# Substitutions in an antibody Fv against a haemolysin-type calcium binding-related protein

The target is a haemolysin-type calcium binding-related domain-containing protein from Gammaproteobacteria, or possibly one domain of it.

Target sequence: MFSFSWVIGSGDGAQGGSTDDVQIEKVLDKVELILDRSGSVTLDVIDGGELGPESLQVETESGKSVISLGENTNDDYVVRTFTSRSVHDEKVLILGNEWDSKLVCEDSALVKAIVKEFLSTGNVSRDVLS

Starting Fv: VH: EVQLVQSGAEVKKPGESLKISCKGSGYTNENDGIAWVRQMPGKGLEWMGMIASYDSTTRYSPSFQGQVTISADKSITTAYLQWSSLKASDTAMYYCARMVVLLFRASQYWGQGTLVTVSS VL: DIVMTQTPLSSPVTLGQPASISCRSSQSDNEFLLHLYISWLQQRPGQPPRLLIYKGSRRASGVPDRFSGSGAGTDFTLKISRVEAEDVGVYYCMQNLQYPPTFGGGTKVEIK

Predicted starting complex, target first:
């Protein structure tokens, strides 16, 4: 069971909301909007177990996304991320934070696939988020 | 498990330089950052700045910009806080904290603190 | 900078009774998101701060369920349902939605 929170845009014109009535189509619509504009989407696991994935967050600006999955383990709270094999060593500004370009996903179809997988299974493949 | 171990207490005179350290262990990925937090005697917590693991970029609170230098040596997983010329008003406890930079930006783990005393 | 205002400054509590600590943000352009970036820290006497609550309401590992966080918009609350002796200390809220991160001024909880 999930809770879904979103922001479309940034600053004065930003709009957002949250719902516990999570429908995959509505989540993917918001993901499409942040990919076209800017913003964030967050999926939180409600009433899950003590261990495993608890949250997925996508933060996007100008078609560039940082994707994070938060997970409880026996030893630590860990965050799994997208990592590209980019050889460019540059910083990318997304929603007020600077990120190594290796953490940035520019593949909109992959972002949507990741969100869809998380909604379907409660996890994402470690081949995709590591 | 993640642990942050800071260098020992320091007693200094005004005008002296100082570099204190925060050695981390158990880091499993590059989505973290190390923040420095000041606590003046009898006062609350103040964010000074941080260094992000993913790009080694430093970012300071406006109040501390130009007052201290934050750096790191990733080969030994150590972050540093440095003054070129200490003032008596720098007397405080200094903490390092590990941040989850990507997600919720919470301060998950804290070092034990380094007491810096600056007096004539 | 966002100012986080905590009340009360001091909360003397009878052992076993509840305590409630408020934190208010001075400004939020994204107030509907702010709760996801609110943390609560505990600092026991002579110790470093310890994360109690993140995402406004989630307990960190090892934190007893007598601690709960809630809030929306610009108003947030930490509650201790039954105060125990080991809960003595200073409690801080922290926002990290907008740079720089900022802390509340602290609330001292003590047994009366």
């Amino acid at each position: 069971m999930f809770s879904f929170s979103w922001v479309i845009g940034s600053g004065d014109g930003a709009q957002g909301g949250s719902t516990d009535d999570v429908q995959i189509e509505k989540v993917l619509d918001k993901v499409e909007l942040i990919l076209d504009r800017s913003g964030s989407v967050t999926l939180d696991v409600i009433d899950g177990g003590e261990l495993g994935p608890e949250s997925l967050q996508v933060e996007t600006e100008s078609g560039k996304s940082v994707i994070s999955l938060g997970e409880n383990t026996n030893d630590d709270y860990v965050v799994r991320t997208f990592t590209s094999r980019s050889v460019h060593d540059e910083k990318v500004l997304i929603l007020g934070n600077e990120w190594d370009s290796k953490l940035v996903c520019e593949d909109s179809a992959l972002v949507k696939a990741i969100v869809k997988e998380f909604l379907s299974t409660g996890n994402v493949s470690r081949d995709v988020l590591s | 498990e993640v642990q942050l171990v800071q260098s020992g207490a320091e007693v200094k005179k005004p005008g002296e330089s100082l570099k204190i350290s925060c050695k981390g262990s158990g880091y499993t990925n590059e989505n973290d950052g190390i923040a420095w937090v000041r606590q003046m005697p009898g006062k609350g917590l103040e964010w000074m700045g941080m260094i992000a693991s993913y790009d080694s970029t430093t970012r300071y609170s406006p109040s501390f910009q130009g007052q201290v230098t934050i750096s790191a040596d990733k080969s030994i997983t150590t972050a540093y806080l440095q003054w070129s010329s200490l003032k008596a008003s720098d007397t405080a406890m200094y903490y390092c904290a590990r941040m989850v930079v990507l997600l919720f930006r919470a301060s998950q783990y804290w070092g034990q603190g380094t007491l810096v005393t600056v007096s004539s | 900078d966002i100012v986080m205002t905590q009340t009360p400054l001091s909360s003397p509590v009878t052992l076993g009774q509840p305590a409630s600590i408020s934190c208010r943000s001075s400004q939020s352009d994204n107030e509907f998101l702010l709760h996801l970036y609110i943390s609560w820290l505990q600092q026991r006497p002579g110790q470093p701060p310890r994360l109690l609550i993140y995402k406004g309401s989630r307990r960190a590992s090892g934190v007893p369920d007598r601690f709960s966080g809630s809030g929306a918009g610009t108003d947030f609350t930490l509650k201790i349902s039954r105060v125990e002796a080991e809960d003595v200390g200073v409690y801080y809220c922290m926002q990290n939605l907008q740079y720089p991160p900022t802390f509340g001024g602290g609330t001292k909880v003590e047994i009366k």

The site lies mostly on the target's strands. It offers nonpolar surface at V7, Y77, V79 and W99, and acidic side chains at D44, E54, E59 and D76. All structures and binding outcomes here are computed rather than measured.

Binder residues carry H: (heavy) or L: (light), target residues have no prefix, and numbering is sequential along each chain. Each design is made from, and compared with, the best so far, called the reference.

## H:T57→S

Q: Following H:T57→S, how does predicted binding compare with the reference?

A: It is comparable, so the reference stays. In CDR-H2, threonine hydrogen-bonds to K91, which serine only grazes. A few other heavy-chain contacts also fade, apparently at little cost.

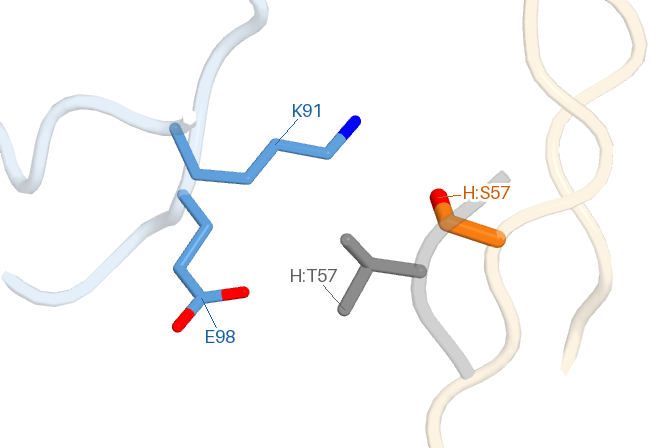
H:T57→S, with the old side chain gray, the new one orange and target residues K91 and E98 blue. Here and below, any dashes link polar atoms that lie close in one sampled model; the text counts only contacts that most of the models share.

## H:R105→Y

Q: Is the H:R105→Y variant expected to bind better or worse?

A: Neither; it is about the same and is not kept. This CDR-H3 position trades a salt bridge with E59 for packing against Y77, and one may offset the other.

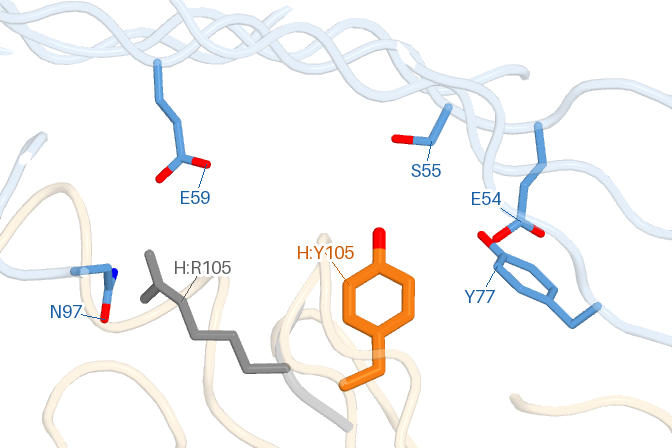
H:R105→Y with target residues including E59 and Y77.

## H:E30→K and H:D32→Y

Q: Is modelled binding better after H:E30→K and H:D32→Y, or not?

A: Better, yes, and both enter the reference. Neither CDR-H1 acid has a steady target contact, whereas lysine hydrogen-bonds to the backbone of S130 and tyrosine to that of Y77. Removing negative charge near D76 may also help, though neither substitution can be credited alone.

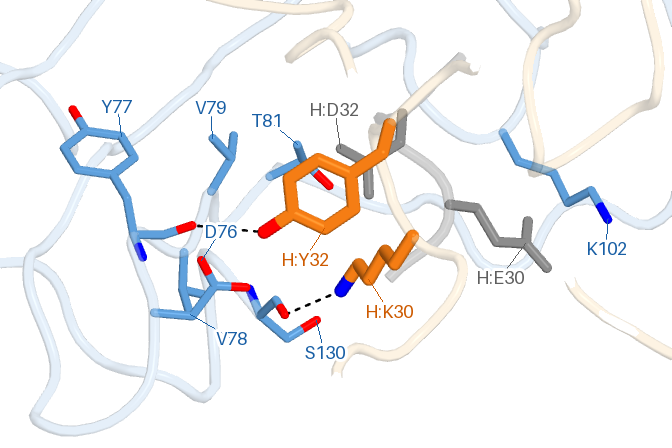
H:E30→K and H:D32→Y with target residues including D76, Y77 and S130.

## H:Y32→R and L:K55→Q

Q: What is the predicted effect of H:Y32→R with L:K55→Q?

A: Unfavourable: binding suffers, and both are dropped. Arginine keeps the bond to the Y77 backbone and adds a salt bridge with D76. In CDR-L2, glutamine replaces lysine's salt bridge with D44 and hydrogen bond to S55 with just a hydrogen bond to D44. Losing the ring, the lysine's charge or both may outweigh the new bridge.

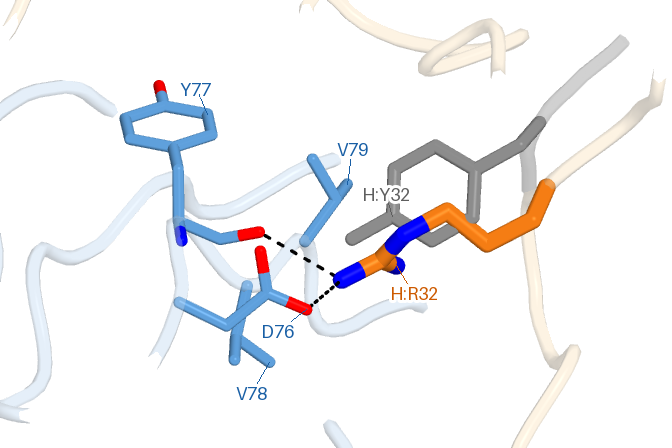
H:Y32→R with target residues D76, Y77, V78 and V79.

## H:R105→S and L:L33→M

Q: Suppose someone swaps in H:R105→S and L:L33→M. Is that an upgrade?

A: No, a predicted downgrade, so the reference stands. Serine gives up the E59 salt bridge and, unlike tyrosine, offers no packing of its own. In CDR-L1, methionine still rests on V7 and also reaches S40. Either change could be responsible.

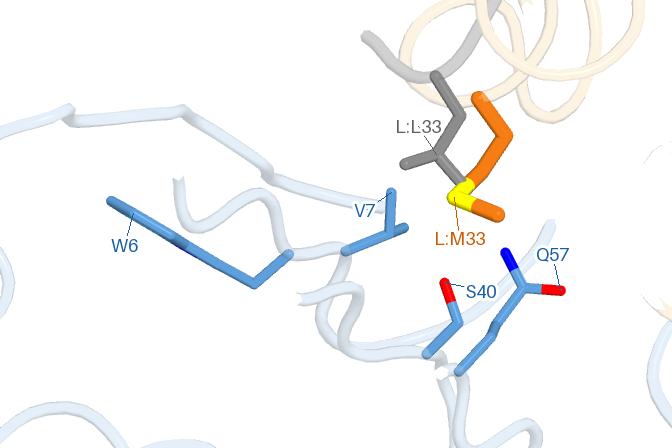
L:L33→M with target residues W6, V7, S40 and Q57.

## H:Y32→N and L:K55→Y

Q: Following H:Y32→N and L:K55→Y, how does the binder compare?

A: It is predicted to bind far worse than the reference and is set aside. Asparagine loses the Y77 backbone bond, while tyrosine merely brushes lysine's partners, D44 and S55. H:F104 also leaves Y77 and H:R105 loses E59, suggesting that the pair disturbs CDR-H3.

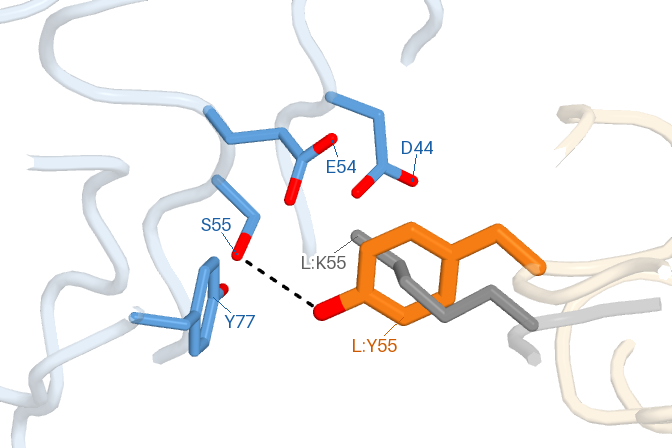
L:K55→Y with target residues D44, E54, S55 and Y77.

## L:G56→A

Q: I'm deciding whether to order the L:G56→A variant. Should I expect better or worse binding?

A: Better; predicted binding improves, and alanine joins the reference. Neither residue makes steady contact with the target, so contacts do not explain the gain. Alanine allows fewer backbone conformations than glycine and might steady CDR-L2.

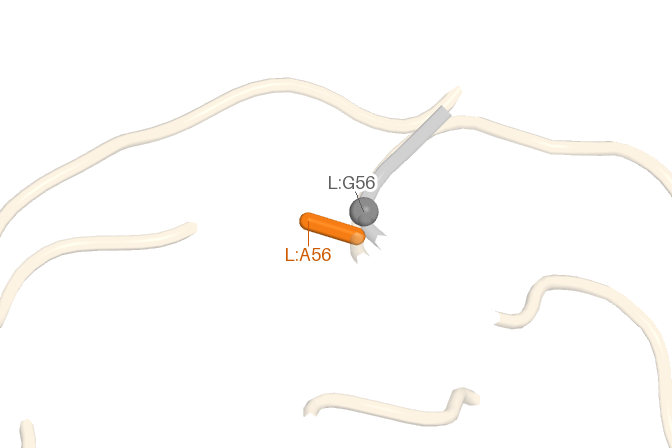
L:G56→A, with no target residue close enough to draw.

## H:T57→N

Q: Is computed binding better after H:T57→N?

A: Not better; it is essentially unchanged, and threonine stays. Asparagine loses the K91 hydrogen bond and only skims K91 and E98. As with serine, that bond seems dispensable.

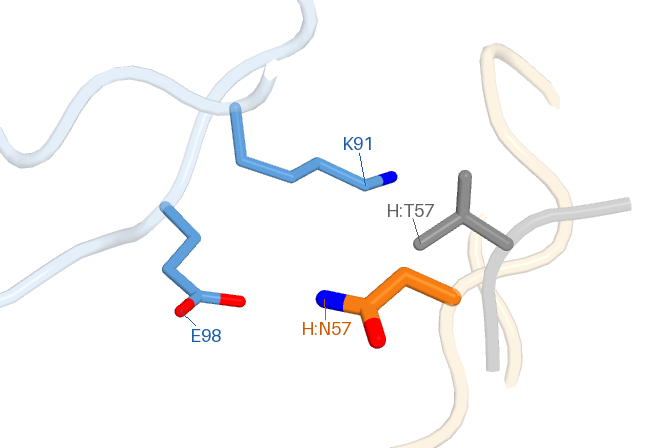
H:T57→N with target residues K91 and E98.

## H:Y32→L

Q: How would you characterise the effect of H:Y32→L?

A: Strongly unfavourable: predicted binding suffers badly, so tyrosine stays. Tyrosine has no steady target contact in the current reference's model, and neither does leucine. However, H:F104 again loses Y77, moving to W99, and H:R105 switches from E59 to E54. The tyrosine may help hold CDR-H3 in position.

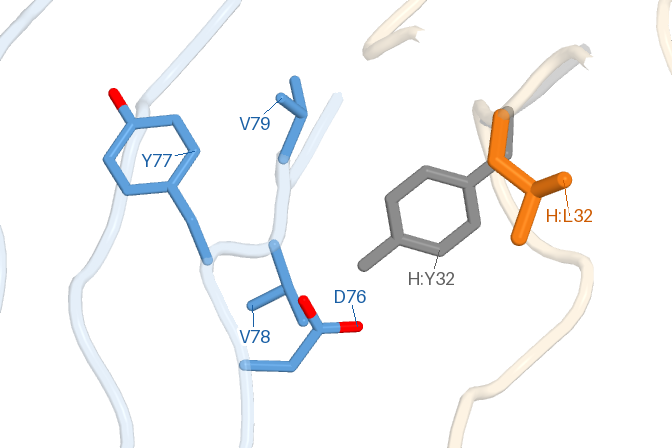
H:Y32→L with target residues D76, Y77, V78 and V79.

## H:L103→P and L:N30→L

Q: Would swapping in H:L103→P and L:N30→L be an upgrade?

A: No, it is a modelled downgrade, and neither is kept. In CDR-H3, leucine lies against S68 and V79; proline instead meets Q57 through packing and a backbone hydrogen bond. Neighbouring H:L102 also loses V79. In CDR-L1, L:N30→L only trades a faint contact with G11 for one with V7. Poorer cover of V79 is a plausible cause, though not isolated here.

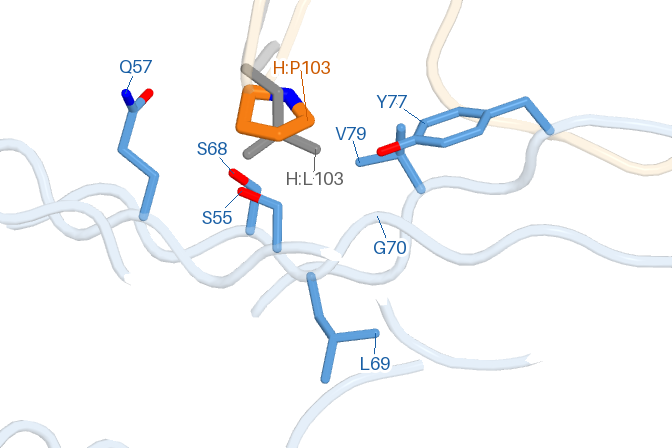
H:L103→P with target residues including Q57, S68 and V79.

## L:D29→Y

Q: Following L:D29→Y, how does predicted binding compare?

A: It is comparable, and the reference is unchanged. The CDR-L1 aspartate sits near the like-charged D12, while tyrosine rests against G11. Removing that apparent repulsion brings no clear benefit.

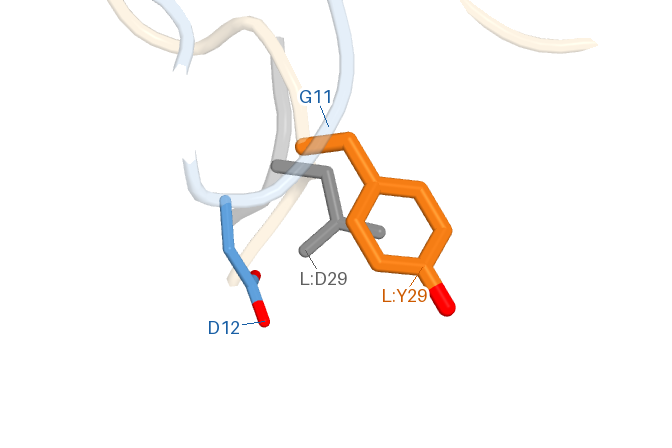
L:D29→Y with target residues G11 and D12.

## H:L103→P and L:F32→L

Q: Does a variant with H:L103→P and L:F32→L fare better or worse?

A: Worse; expected binding drops, and both are discarded. This time proline keeps S68 and V79 and adds Q57, yet H:L102 again loses V79, hinting that proline reshapes the loop. In CDR-L1, leucine keeps V7 and Q15 but exchanges G16 for A14. Losing a flat ring over glycine could also contribute.

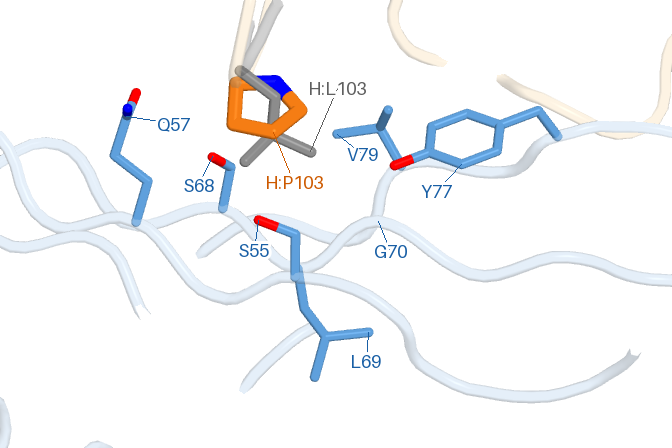
H:L103→P with target residues including Q57, S68, Y77 and V79.

## H:Q108→F

Q: Is predicted binding better after H:Q108→F, or not?

A: Not better; it is about the same, so glutamine remains. Phenylalanine turns a glancing CDR-H3 contact with Y77 into packing, but more contact does not register as a gain here.

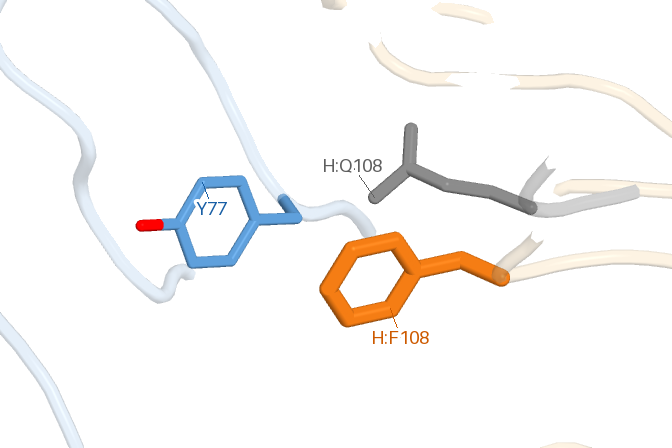
H:Q108→F with target residue Y77.

## L:L33→F

Q: What is the computed effect of L:L33→F on binding?

A: Unfavourable, so leucine stays. Both side chains sit against V7, leaving the drop unexplained by contacts. The larger, rigid ring may fit less well.

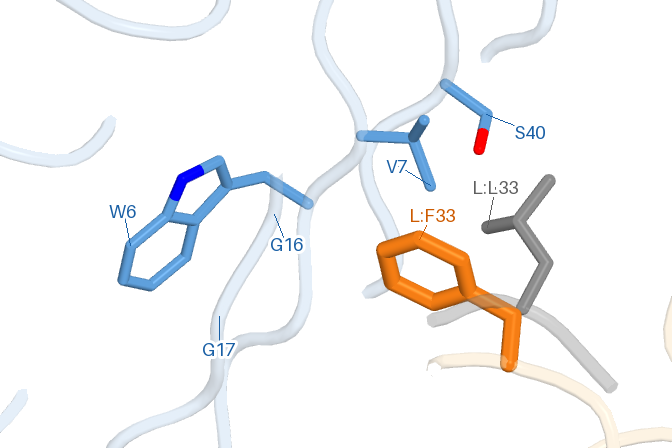
L:L33→F with target residues including W6, V7 and S40.

## H:N29→R, H:T57→N and H:V100→L

Q: Suppose H:N29→R, H:T57→N and H:V100→L go in together. Is that an upgrade?

A: Yes, a predicted upgrade, and all three enter the reference. In CDR-H3, valine scarcely reaches V79, whereas the longer leucine packs against Y77 and V79. H:N29→R, in CDR-H1, has no steady contact before or after, and H:T57→N loses the K91 bond. Elsewhere, H:Y32 gains a hydrogen bond to D76 and H:Y54 settles against D100. Fuller packing is a plausible explanation, but the gain belongs to the combination.

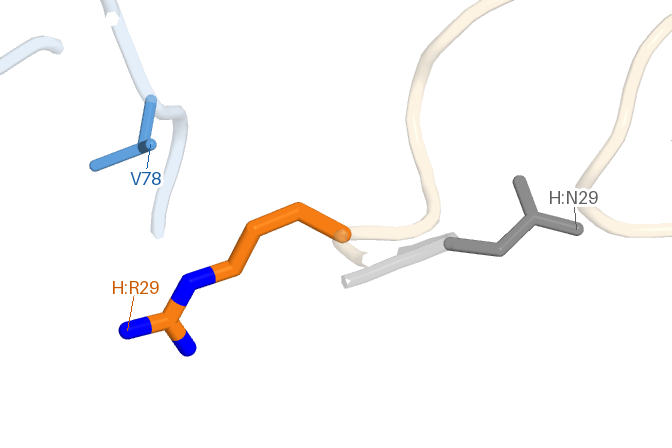
H:N29→R with target residue V78.

## The overall best design

This last design is the best, predicted to bind far better than the start. It carries H:N29→R, H:E30→K, H:D32→Y, H:T57→N, H:V100→L and L:G56→A, and its interface is modelled with confidence.

Final Fv: VH: EVQLVQSGAEVKKPGESLKISCKGSGYTRKNYGIAWVRQMPGKGLEWMGMIASYDSNTRYSPSFQGQVTISADKSITTAYLQWSSLKASDTAMYYCARMLVLLFRASQYWGQGTLVTVSS VL: DIVMTQTPLSSPVTLGQPASISCRSSQSDNEFLLHLYISWLQQRPGQPPRLLIYKASRRASGVPDRFSGSGAGTDFTLKISRVEAEDVGVYYCMQNLQYPPTFGGGTKVEIK

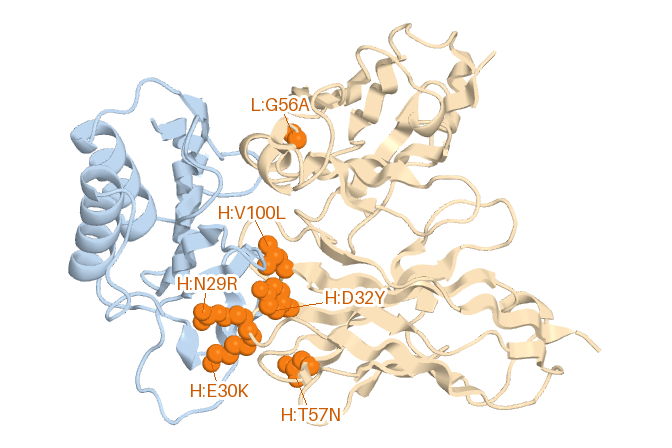
The final complex, with the target pale blue, the binder pale orange and side chains that differ from the start as orange spheres.

## What this target wants from a binder

The predictions favour a nonpolar CDR-H3 core, with H:L100, H:L102, H:L103 and H:F104 together covering Y77, V79 and W99. Beside it they favour H:Y32, whose aromatic side chain can also hydrogen-bond. In the light chain, L:F32 lies over Q15 and G16, L:L33 meets V7, and L:A56 is preferred to glycine.

Positive side chains meet the target's acids: H:R98 pairs with D76, H:R105 with E59, L:K55 with D44 and E54, and L:R58 with E54. Tyrosine can stand in for H:R105, and the single substitutions at H:T57, H:Q108 and L:D29 make little difference.

The predictions argue against leucine in place of H:Y32 and phenylalanine in place of L:L33. They also disfavour proline at H:L103 and neutral replacements for L:K55, although those are tested only alongside other substitutions.